Side chain swaps in a nanobody against sigma-70 region 4

The starting design was a 126-residue nanobody modelled against a largely helical surface of its target, sigma-70 region 4 from Thomasclavelia. All structures and binding effects described here are model predictions, and experiments might show something different.

The target sequence, possibly one domain of a larger protein: MDYNERVQYLKSYRDKLDQLTYVDGQIMGIKAISYGPALGTRQSIEQLYAKKEAIFNEMEKIEHTIDTLKNIQERLVLKYAYIHLMQYDEIAKKMGFSERNVYRYRRNAINNLEI

The starting nanobody: QVQLQESGGGLVQPGSSLRLSCAASGFSLSIFADHWVRQAPGKGPEWVSIINGFDGDTNYATSVKGRFSISRDNPSKTLYLQMNSLRPEDSAVYYCARNLYYRGGPSPDLGKYDYRGQGTQVTVSS

Structure prediction before any mutation:
Amino acid sequence: MDYNERVQYLKSYRDKLDQLTYVDGQIMGIKAISYGPALGTRQSIEQLYAKKEAIFNEMEKIEHTIDTLKNIQERLVLKYAYIHLMQYDEIAKKMGFSERNVYRYRRNAINNLEI
Amino acid sequence: QVQLQESGGGLVQPGSSLRLSCAASGFSLSIFADHWVRQAPGKGPEWVSIINGFDGDTNYATSVKGRFSISRDNPSKTLYLQMNSLRPEDSAVYYCARNLYYRGGPSPDLGKYDYRGQGTQVTVSS
């Protein structure tokens, strides 16, 4: 897997957060109205909760991949950037680093990922 | 699936200490935050404490600050609430609850949480 593919893997965490929001909206919609099977546009609430759990499982896999990095600064930079979606200037302040140093740890972390 | 189970409640005298436990099973995500919420008979529910799964930050309701301490043991997936200097007004059913930390802060409304336990009764009386 090349560098850009690893970046897209990390970015997919945000896509899963967006999916959770959509699934939660569907769950709320079912509780409000049901049009019956002949109109057939809604998943059962049980299927939606199962989908939510599957999304959590995929998110856990991404977090685990980051957690296998041996360098703690590499792990923290990837978690701040891709799990908690912090801006790089905020990450720099939180870690007590320059932004340049944050980008260096990020680059090294991505090269060291075992996906 | 995440499942939460409280234990450690009981009947104690004022001034006593008690430690509640909440055993968690299922997914462990750094974006979860764990809370204690309590419900006394005839009163509205009250948020008690939070521990953030991301960095371990804690916060407390003013009514319990300095007396209660929240902690988490990640290997055992167990959340704790250490309650010291207990008062009769601390009598309640205590619930552990879990949400995604970015979807909202502390809330007394158990319906705002993705997961919650069934509760454990704490009674403080002479």
């Amino acid at each position: 897997m090349d560098y850009n593919e690893r970046v897209q893997y990390l970015k997919s965490y945000r896509d899963k957060l967006d999916q959770l929001t959509y699934v939660d909206g569907q769950i709320m919609g079912i509780k409000a109205i049901s049009y019956g099977p002949a109109l057939g546009t809604r998943q059962s609430i049980e299927q939606l909760y199962a989908k939510k759990e599957a999304i959590f499982n995929e998110m856990e896999k991404i977090e685990h991949t980051i957690d296998t990095l041996k360098n703690i600064q590499e792990r923290l930079v990837l978690k701040y950037a891709y799990i908690h979606l912090m801006q790089y200037d905020e990450i720099a302040k939180k870690m007590g680093f320059s932004e340049r140093n944050v980008y260096r740890y990020r680059r090294n972390a991505i090269n060291n990922l075992e996906i | 699936q995440v499942q939460l189970q409280e234990s450690g409640g009981g009947l104690v005298q004022p001034g006593s200490s008690l430690r509640l436990s909440c055993a968690a099973s299922g997914f462990s995500l750094s974006i979860f935050a764990d809370h204690w919420v309590r419900q006394a008979p005839g009163k509205g529910p009250e948020w008690v404490s939070i521990i953030n799964g991301f960095d371990g930050d804690t916060n407390y309701a003013t009514s319990v600050k300095g007396r209660f301490s929240i902690s988490r043991d990640n290997p055992s997936k167990t959340l704790y609430l250490q309650m010291n200097s207990l008062r009769p007004e601390d009598s309640a059913v205590y619930y552990c609850a879990r949400n995604l930390y970015y979807r909202g802060g502390p809330s007394p409304d158990l319906g705002k949480y993705d997961y919650r336990g069934q509760g454990t009764q704490v009674t403080v009386s002479s």

Residues are numbered sequentially along each chain, not by an antibody scheme. In the binder's CDR1 loop, Phe27, Leu29, Ile31 and Phe32 lay against the target helix bearing Phe56, Met59 and Glu60, while Ser30 hydrogen bonded to target Glu63 and His84. Phe54 in CDR2 rested on target Tyr80, His84 and Lys94. In CDR3, Leu100 and Tyr115 met target Phe56, and Arg103 and Asp114 formed salt bridges with target Asp24 and Lys52, respectively.

The first variant, Tyr101Leu + Arg103Asn, was predicted to be neutral. Binder position 101 had no steady contact with either side chain. Arg103 had paired with target Asp24 but also sat near the like charge of target Lys52, whereas Asn103 simply hydrogen bonded to Asp24. Losing an attraction and a repulsion together may have evened out, and the starting design was retained.

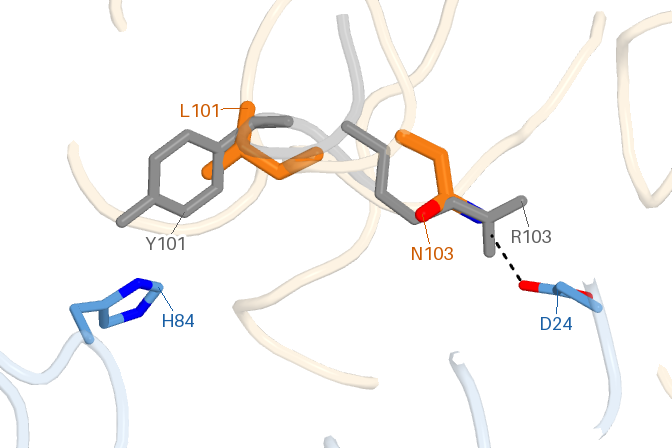
Tyr101Leu + Arg103Asn near target Asp24 and His84, with old side chains in gray, new ones in orange and target residues in blue. Only one of the repeated predictions is pictured each time, with dashes for its possible hydrogen bonds; the description keeps to bonds found in a majority of the models.

Tyr102Leu + Arg103Leu was predicted to be beneficial. Leu103 gave up the salt bridge and settled against target Leu17 and Leu20, while Leu102 grazed target Leu17, Ile83 and His84, where the tyrosine had made no lasting contact. A nonpolar side chain plausibly suited this leucine patch better than a charged one, though neither swap was tested alone. Both were carried forward in the new best design so far.

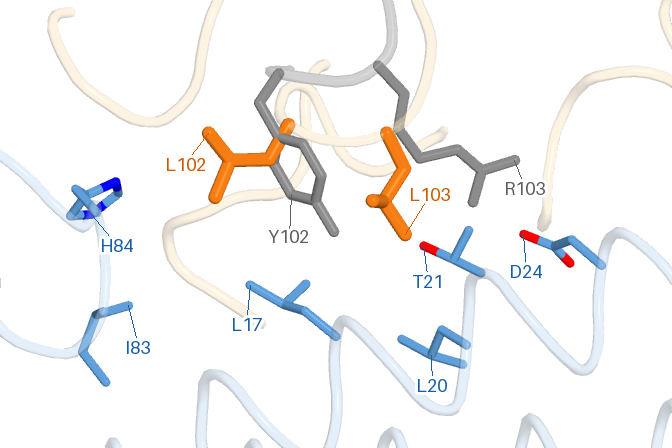
Tyr102Leu + Arg103Leu with target Leu17, Leu20, Asp24, Ile83 and His84.

Next came Leu103Tyr + Gly105Lys, which was predicted to be strongly deleterious. Binder Leu103 had sat on the target's leucine patch, and Gly105 had made no steady contact. The variant could not be placed reliably on the target, so there were no new contacts to inspect. Tyrosine may have been too bulky, or the loop may have needed glycine's flexibility.

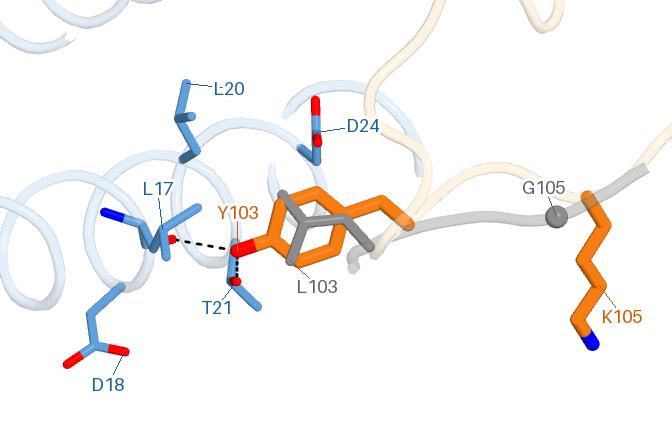
Leu103Tyr + Gly105Lys beside target Leu17, Asp18, Leu20, Thr21 and Asp24.

For Asp55Ser + Tyr101Asn, the predicted effect was deleterious. In the best design so far, binder Tyr101 had come to lie against target His84 and hydrogen bond to it, and Asn101 did neither. Ser55 lost only the aspartate's faint touch on target Lys94. The missing tyrosine contacts seemed the likelier cause, although the pair could not settle that.

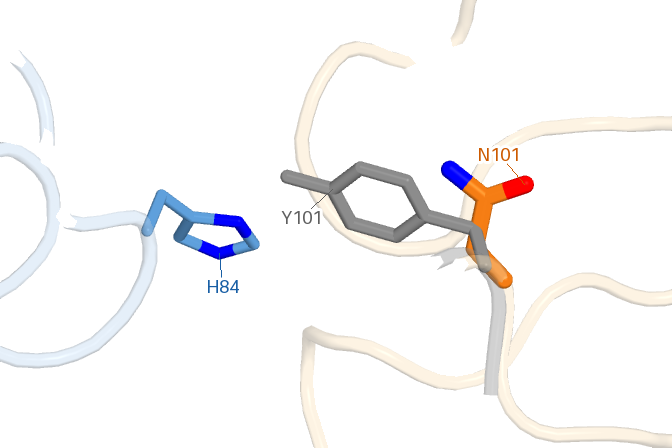
Tyr101Asn next to target His84.

On its own, Ser30Asn was predicted to be strongly deleterious. Binder Ser30 had hydrogen bonded to target Glu63 through both backbone and side chain, and to target His84 as well. With asparagine, no trustworthy binding arrangement emerged. Asparagine can also form hydrogen bonds, so polarity alone was apparently not enough, and the site probably depended on serine's small size and short reach.

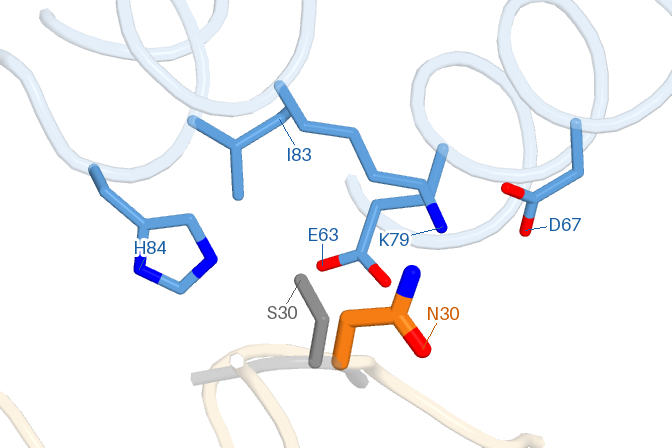
Ser30Asn among target Glu63, Asp67, Lys79, Ile83 and His84.

The swap Leu29Tyr was predicted to be highly deleterious. Leucine had nestled against target Phe56, Met59 and Glu60, but tyrosine found no stable contact. Its binder neighbour Ser30 also lost the backbone bond to target Glu63 and the bond to His84, suggesting that the larger ring did not fit and displaced this part of CDR1.

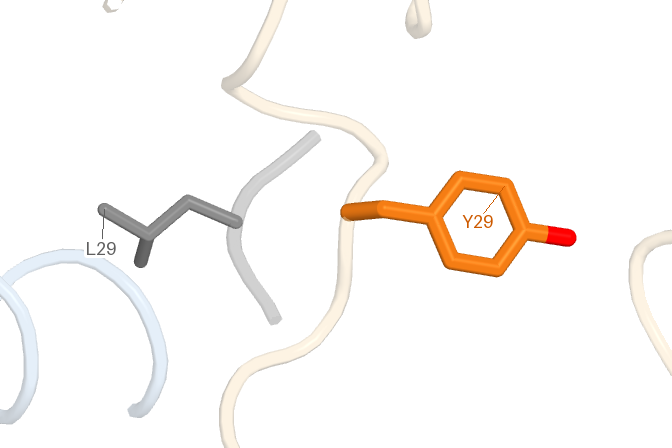
Leu29Tyr, with the old binder laid onto the new pose and no target residue close enough to be drawn.

Asn99Gly + Lys112Ala was predicted to be deleterious. Direct contacts explained little, since Asn99 had none that persisted, Lys112 only brushed target Met28, and neither replacement engaged the target. Elsewhere, CDR1 lost contacts, including the backbone hydrogen bond from binder Ser28 to target Glu60, so the cost may have come indirectly through a change in loop shape.

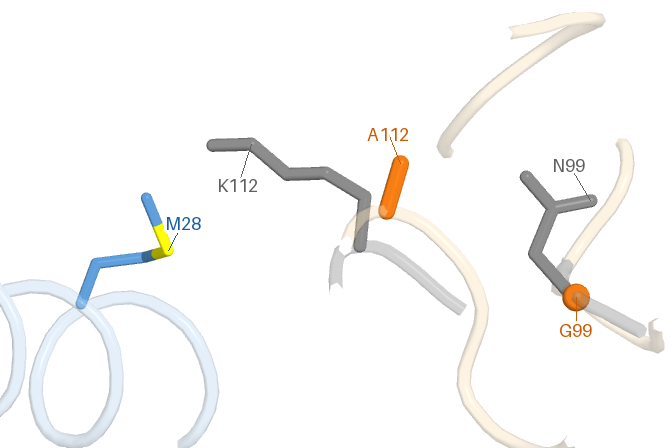
Asn99Gly + Lys112Ala with target Met28.

With Phe27Ser, the prediction was neutral, and the swap was not kept. The phenylalanine had lain across target Phe56, Asn57 and Glu60, while the serine hydrogen bonded to Asn57. That bond, perhaps helped by a new salt bridge between binder Asp55 and target Lys94, may have offset the lost packing. A large side chain at the interface is not always essential.

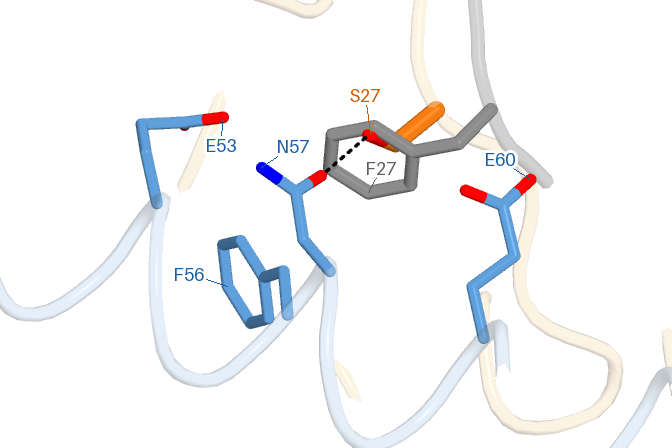
Phe27Ser alongside target Glu53, Phe56, Asn57 and Glu60.

Together, Ser30Tyr + Leu103Val were predicted to be strongly deleterious, and the binder's position became uncertain. Tyrosine put a large ring where serine had bonded to target Glu63 and His84, and valine offered less reach toward target Leu17 and Leu20. Given the Ser30Asn result, losing serine could have been enough, leaving the effect of valine unknown.

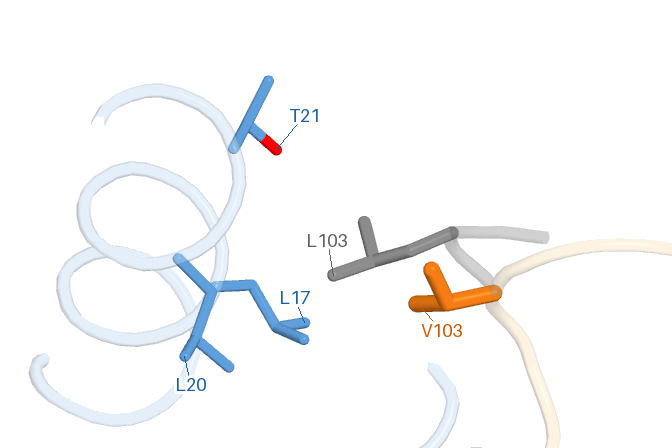
Leu103Val near target Leu17, Leu20 and Thr21, with the variant laid onto the earlier design's pose.

The variant Ile31Asn + Lys112Ser was predicted to be severely deleterious. Binder Ile31 had tucked against target Tyr13, Ile83 and His84, whereas Lys112 had only skimmed target Met28. No dependable complex was obtained after the swaps. Putting a polar amide into the isoleucine's largely nonpolar surroundings was a plausible cause, though it was not isolated.

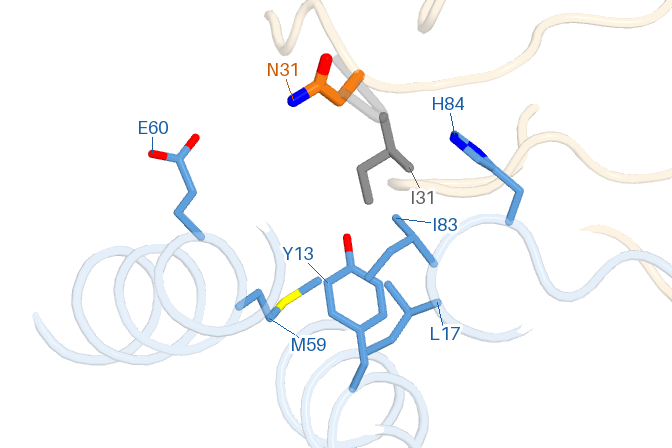
Ile31Asn amid target Tyr13, Leu17, Met59, Ile83 and His84.

Tried alone, Tyr101Leu was predicted to be strongly deleterious. Leucine lost both the packing and the hydrogen bond that tyrosine had made with target His84, and binder Leu103 slipped off target Leu17. The same swap had been part of a neutral pair in the starting design, where Tyr101 had no steady contact to lose. Its cost therefore seemed to depend on how the rest of CDR3 sat.

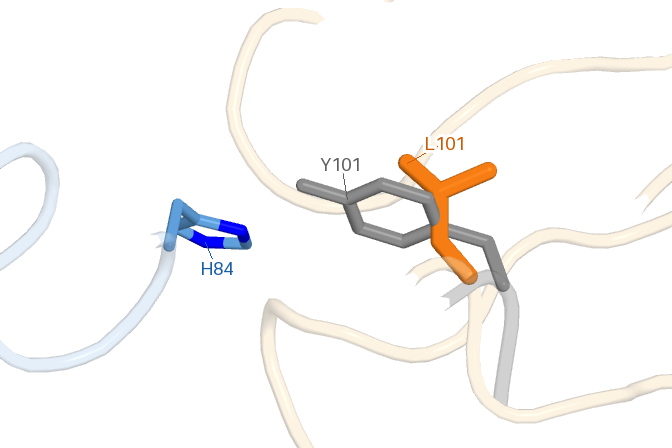
Tyr101Leu beside target His84.

Ser28Thr + Gly104Pro gave a strongly deleterious prediction. Thr28 lost serine's backbone bond to target Glu60 and only grazed Glu60 and Glu63. Binder Ile31 came away from target Tyr13 and His84, and binder Tyr101 lost its hydrogen bond. Position 104 made no steady contact either way, but proline restricts the backbone far more than glycine and may have distorted CDR3. This variant could not separate the two swaps.

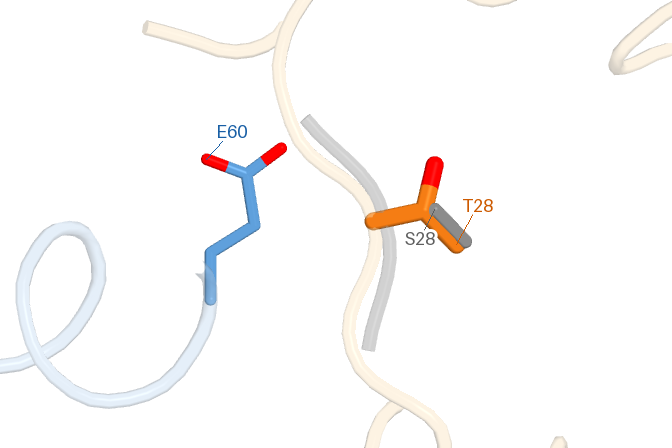
Ser28Thr next to target Glu60.

The single swap Asp55Leu was predicted to be strongly beneficial. Aspartate had hardly reached target Lys94, while leucine packed against target Tyr80. The adjacent binder Phe54 also gained contact with target Leu76 and Lys79 as it left Met86. Trading a little-used charge for a nonpolar side chain probably let CDR2 seat more fully around the target's tyrosine. Leu55 joined Leu102 and Leu103 in the best design so far.

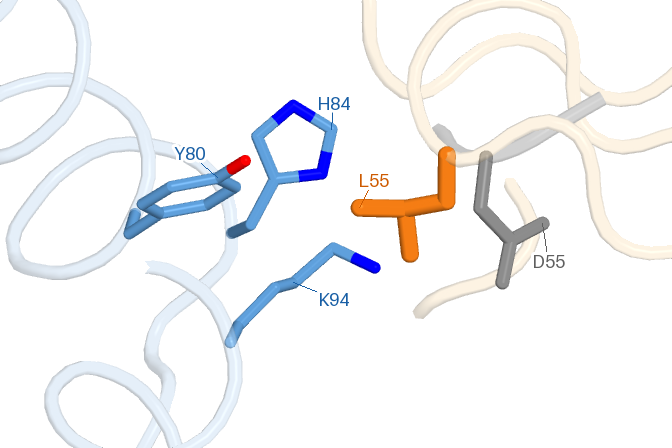
Asp55Leu with target Tyr80, His84 and Lys94.

Lys112Asn was predicted to be neutral and was not carried forward. The lysine's glancing contact with target Met28 disappeared, and the rest of the interface held. This suggested that Lys112 contributed little, and that the earlier pairs containing swaps here more likely suffered from their changes at binder positions 99 and 31.

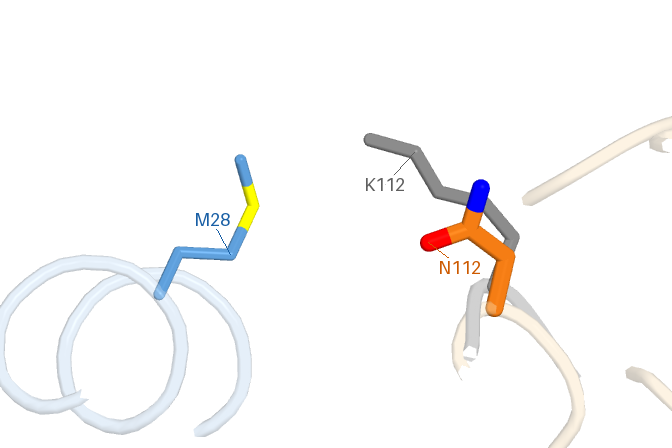
Lys112Asn near target Met28.

For Ser28Thr + Asn52Ile, the predicted effect was beneficial, and both swaps entered the best design so far. The contacts did not explain the gain: Thr28 kept the backbone bond to target Glu60, position 52 had no steady contact before or after, and binder Asp114 lost its packing against target Phe56. Threonine was evidently tolerated here, which pointed toward proline as the trouble in Ser28Thr + Gly104Pro, although the surrounding design had changed.

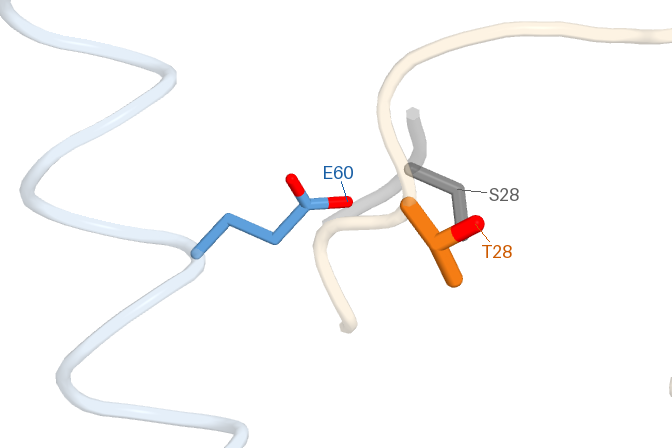
Ser28Thr shown with target Glu60.

Leu29Phe was predicted to be strongly deleterious. Phenylalanine kept leucine's contacts with target Phe56, Met59 and Glu60 and even reached Glu63, but binder Thr28 lost its backbone bond to Glu60. As with tyrosine at this position, an aromatic ring seemed to disturb the neighbouring hydrogen bonds. Touching more of the target did not mean fitting it better.

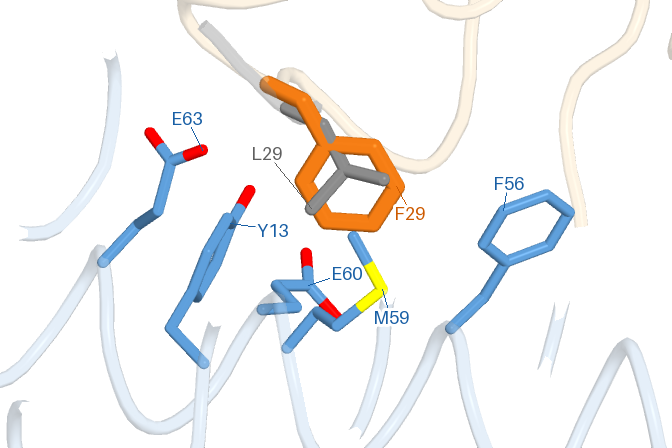
Leu29Phe among target Tyr13, Phe56, Met59, Glu60 and Glu63.

The pair Ile31Asn + Leu55Gly was predicted to be highly deleterious, with no reliable placement on the target. It removed the isoleucine that had met target Tyr13, Ile83 and His84, along with the leucine that had rested on target Tyr80 and His84. Either loss could have mattered, but both variants containing Ile31Asn fared alike, consistent with a need for a nonpolar residue there.

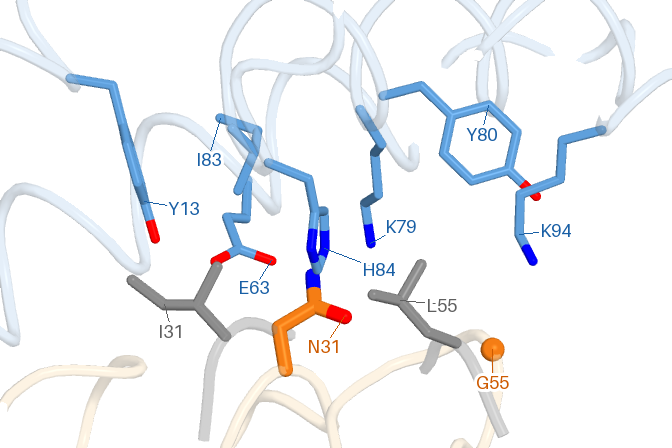
Ile31Asn + Leu55Gly near target Tyr13, Tyr80, Ile83 and His84, with the variant laid onto the earlier design's pose.

The best design overall carried Ser28Thr + Asn52Ile + Asp55Leu + Tyr102Leu + Arg103Leu. Together these swaps were predicted to be strongly beneficial relative to the start, and the interface was modelled with confidence.

Its sequence: QVQLQESGGGLVQPGSSLRLSCAASGFTLSIFADHWVRQAPGKGPEWVSIIIGFLGDTNYATSVKGRFSISRDNPSKTLYLQMNSLRPEDSAVYYCARNLYLLGGPSPDLGKYDYRGQGTQVTVSS

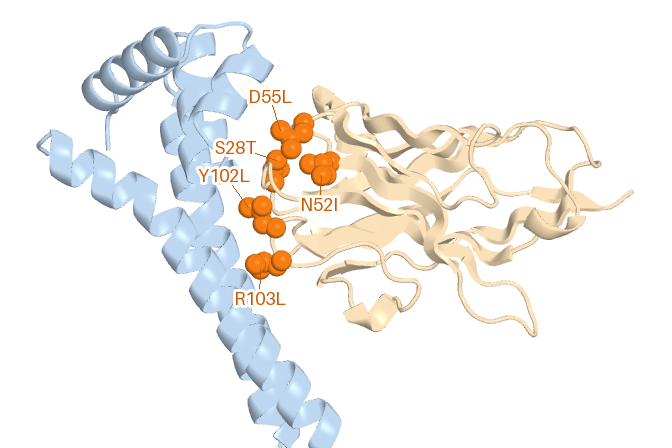
The whole final complex, with the target in pale blue, the binder in pale orange and side chains that differ from the start as orange spheres.

Against this target, the predictions favored a closely fitted CDR1: leucine at binder position 29 against target Phe56 and Met59, a small serine at 30 bonding to target Glu63 and His84, and a nonpolar isoleucine at 31 against target Tyr13 and Ile83. They also favored tyrosine at binder position 101 once it engaged target His84. The gains that contacts could explain came with leucines on nonpolar surfaces, at binder position 55 beside Phe54 on target Tyr80, and jointly at 102 and 103, which ended on target His84 and Leu85 and on target Leu17 and Leu20, respectively.

Binder positions 27 and 112 each tolerated a smaller polar residue. The predictions argued against aromatic rings at 29, larger side chains at 30 and removing the engaged tyrosine at 101. Less certainly, because these swaps came in pairs, they also argued against a polar residue at 31, glycine at 99, tyrosine at 103 and replacing the CDR3 glycines at 104 and 105.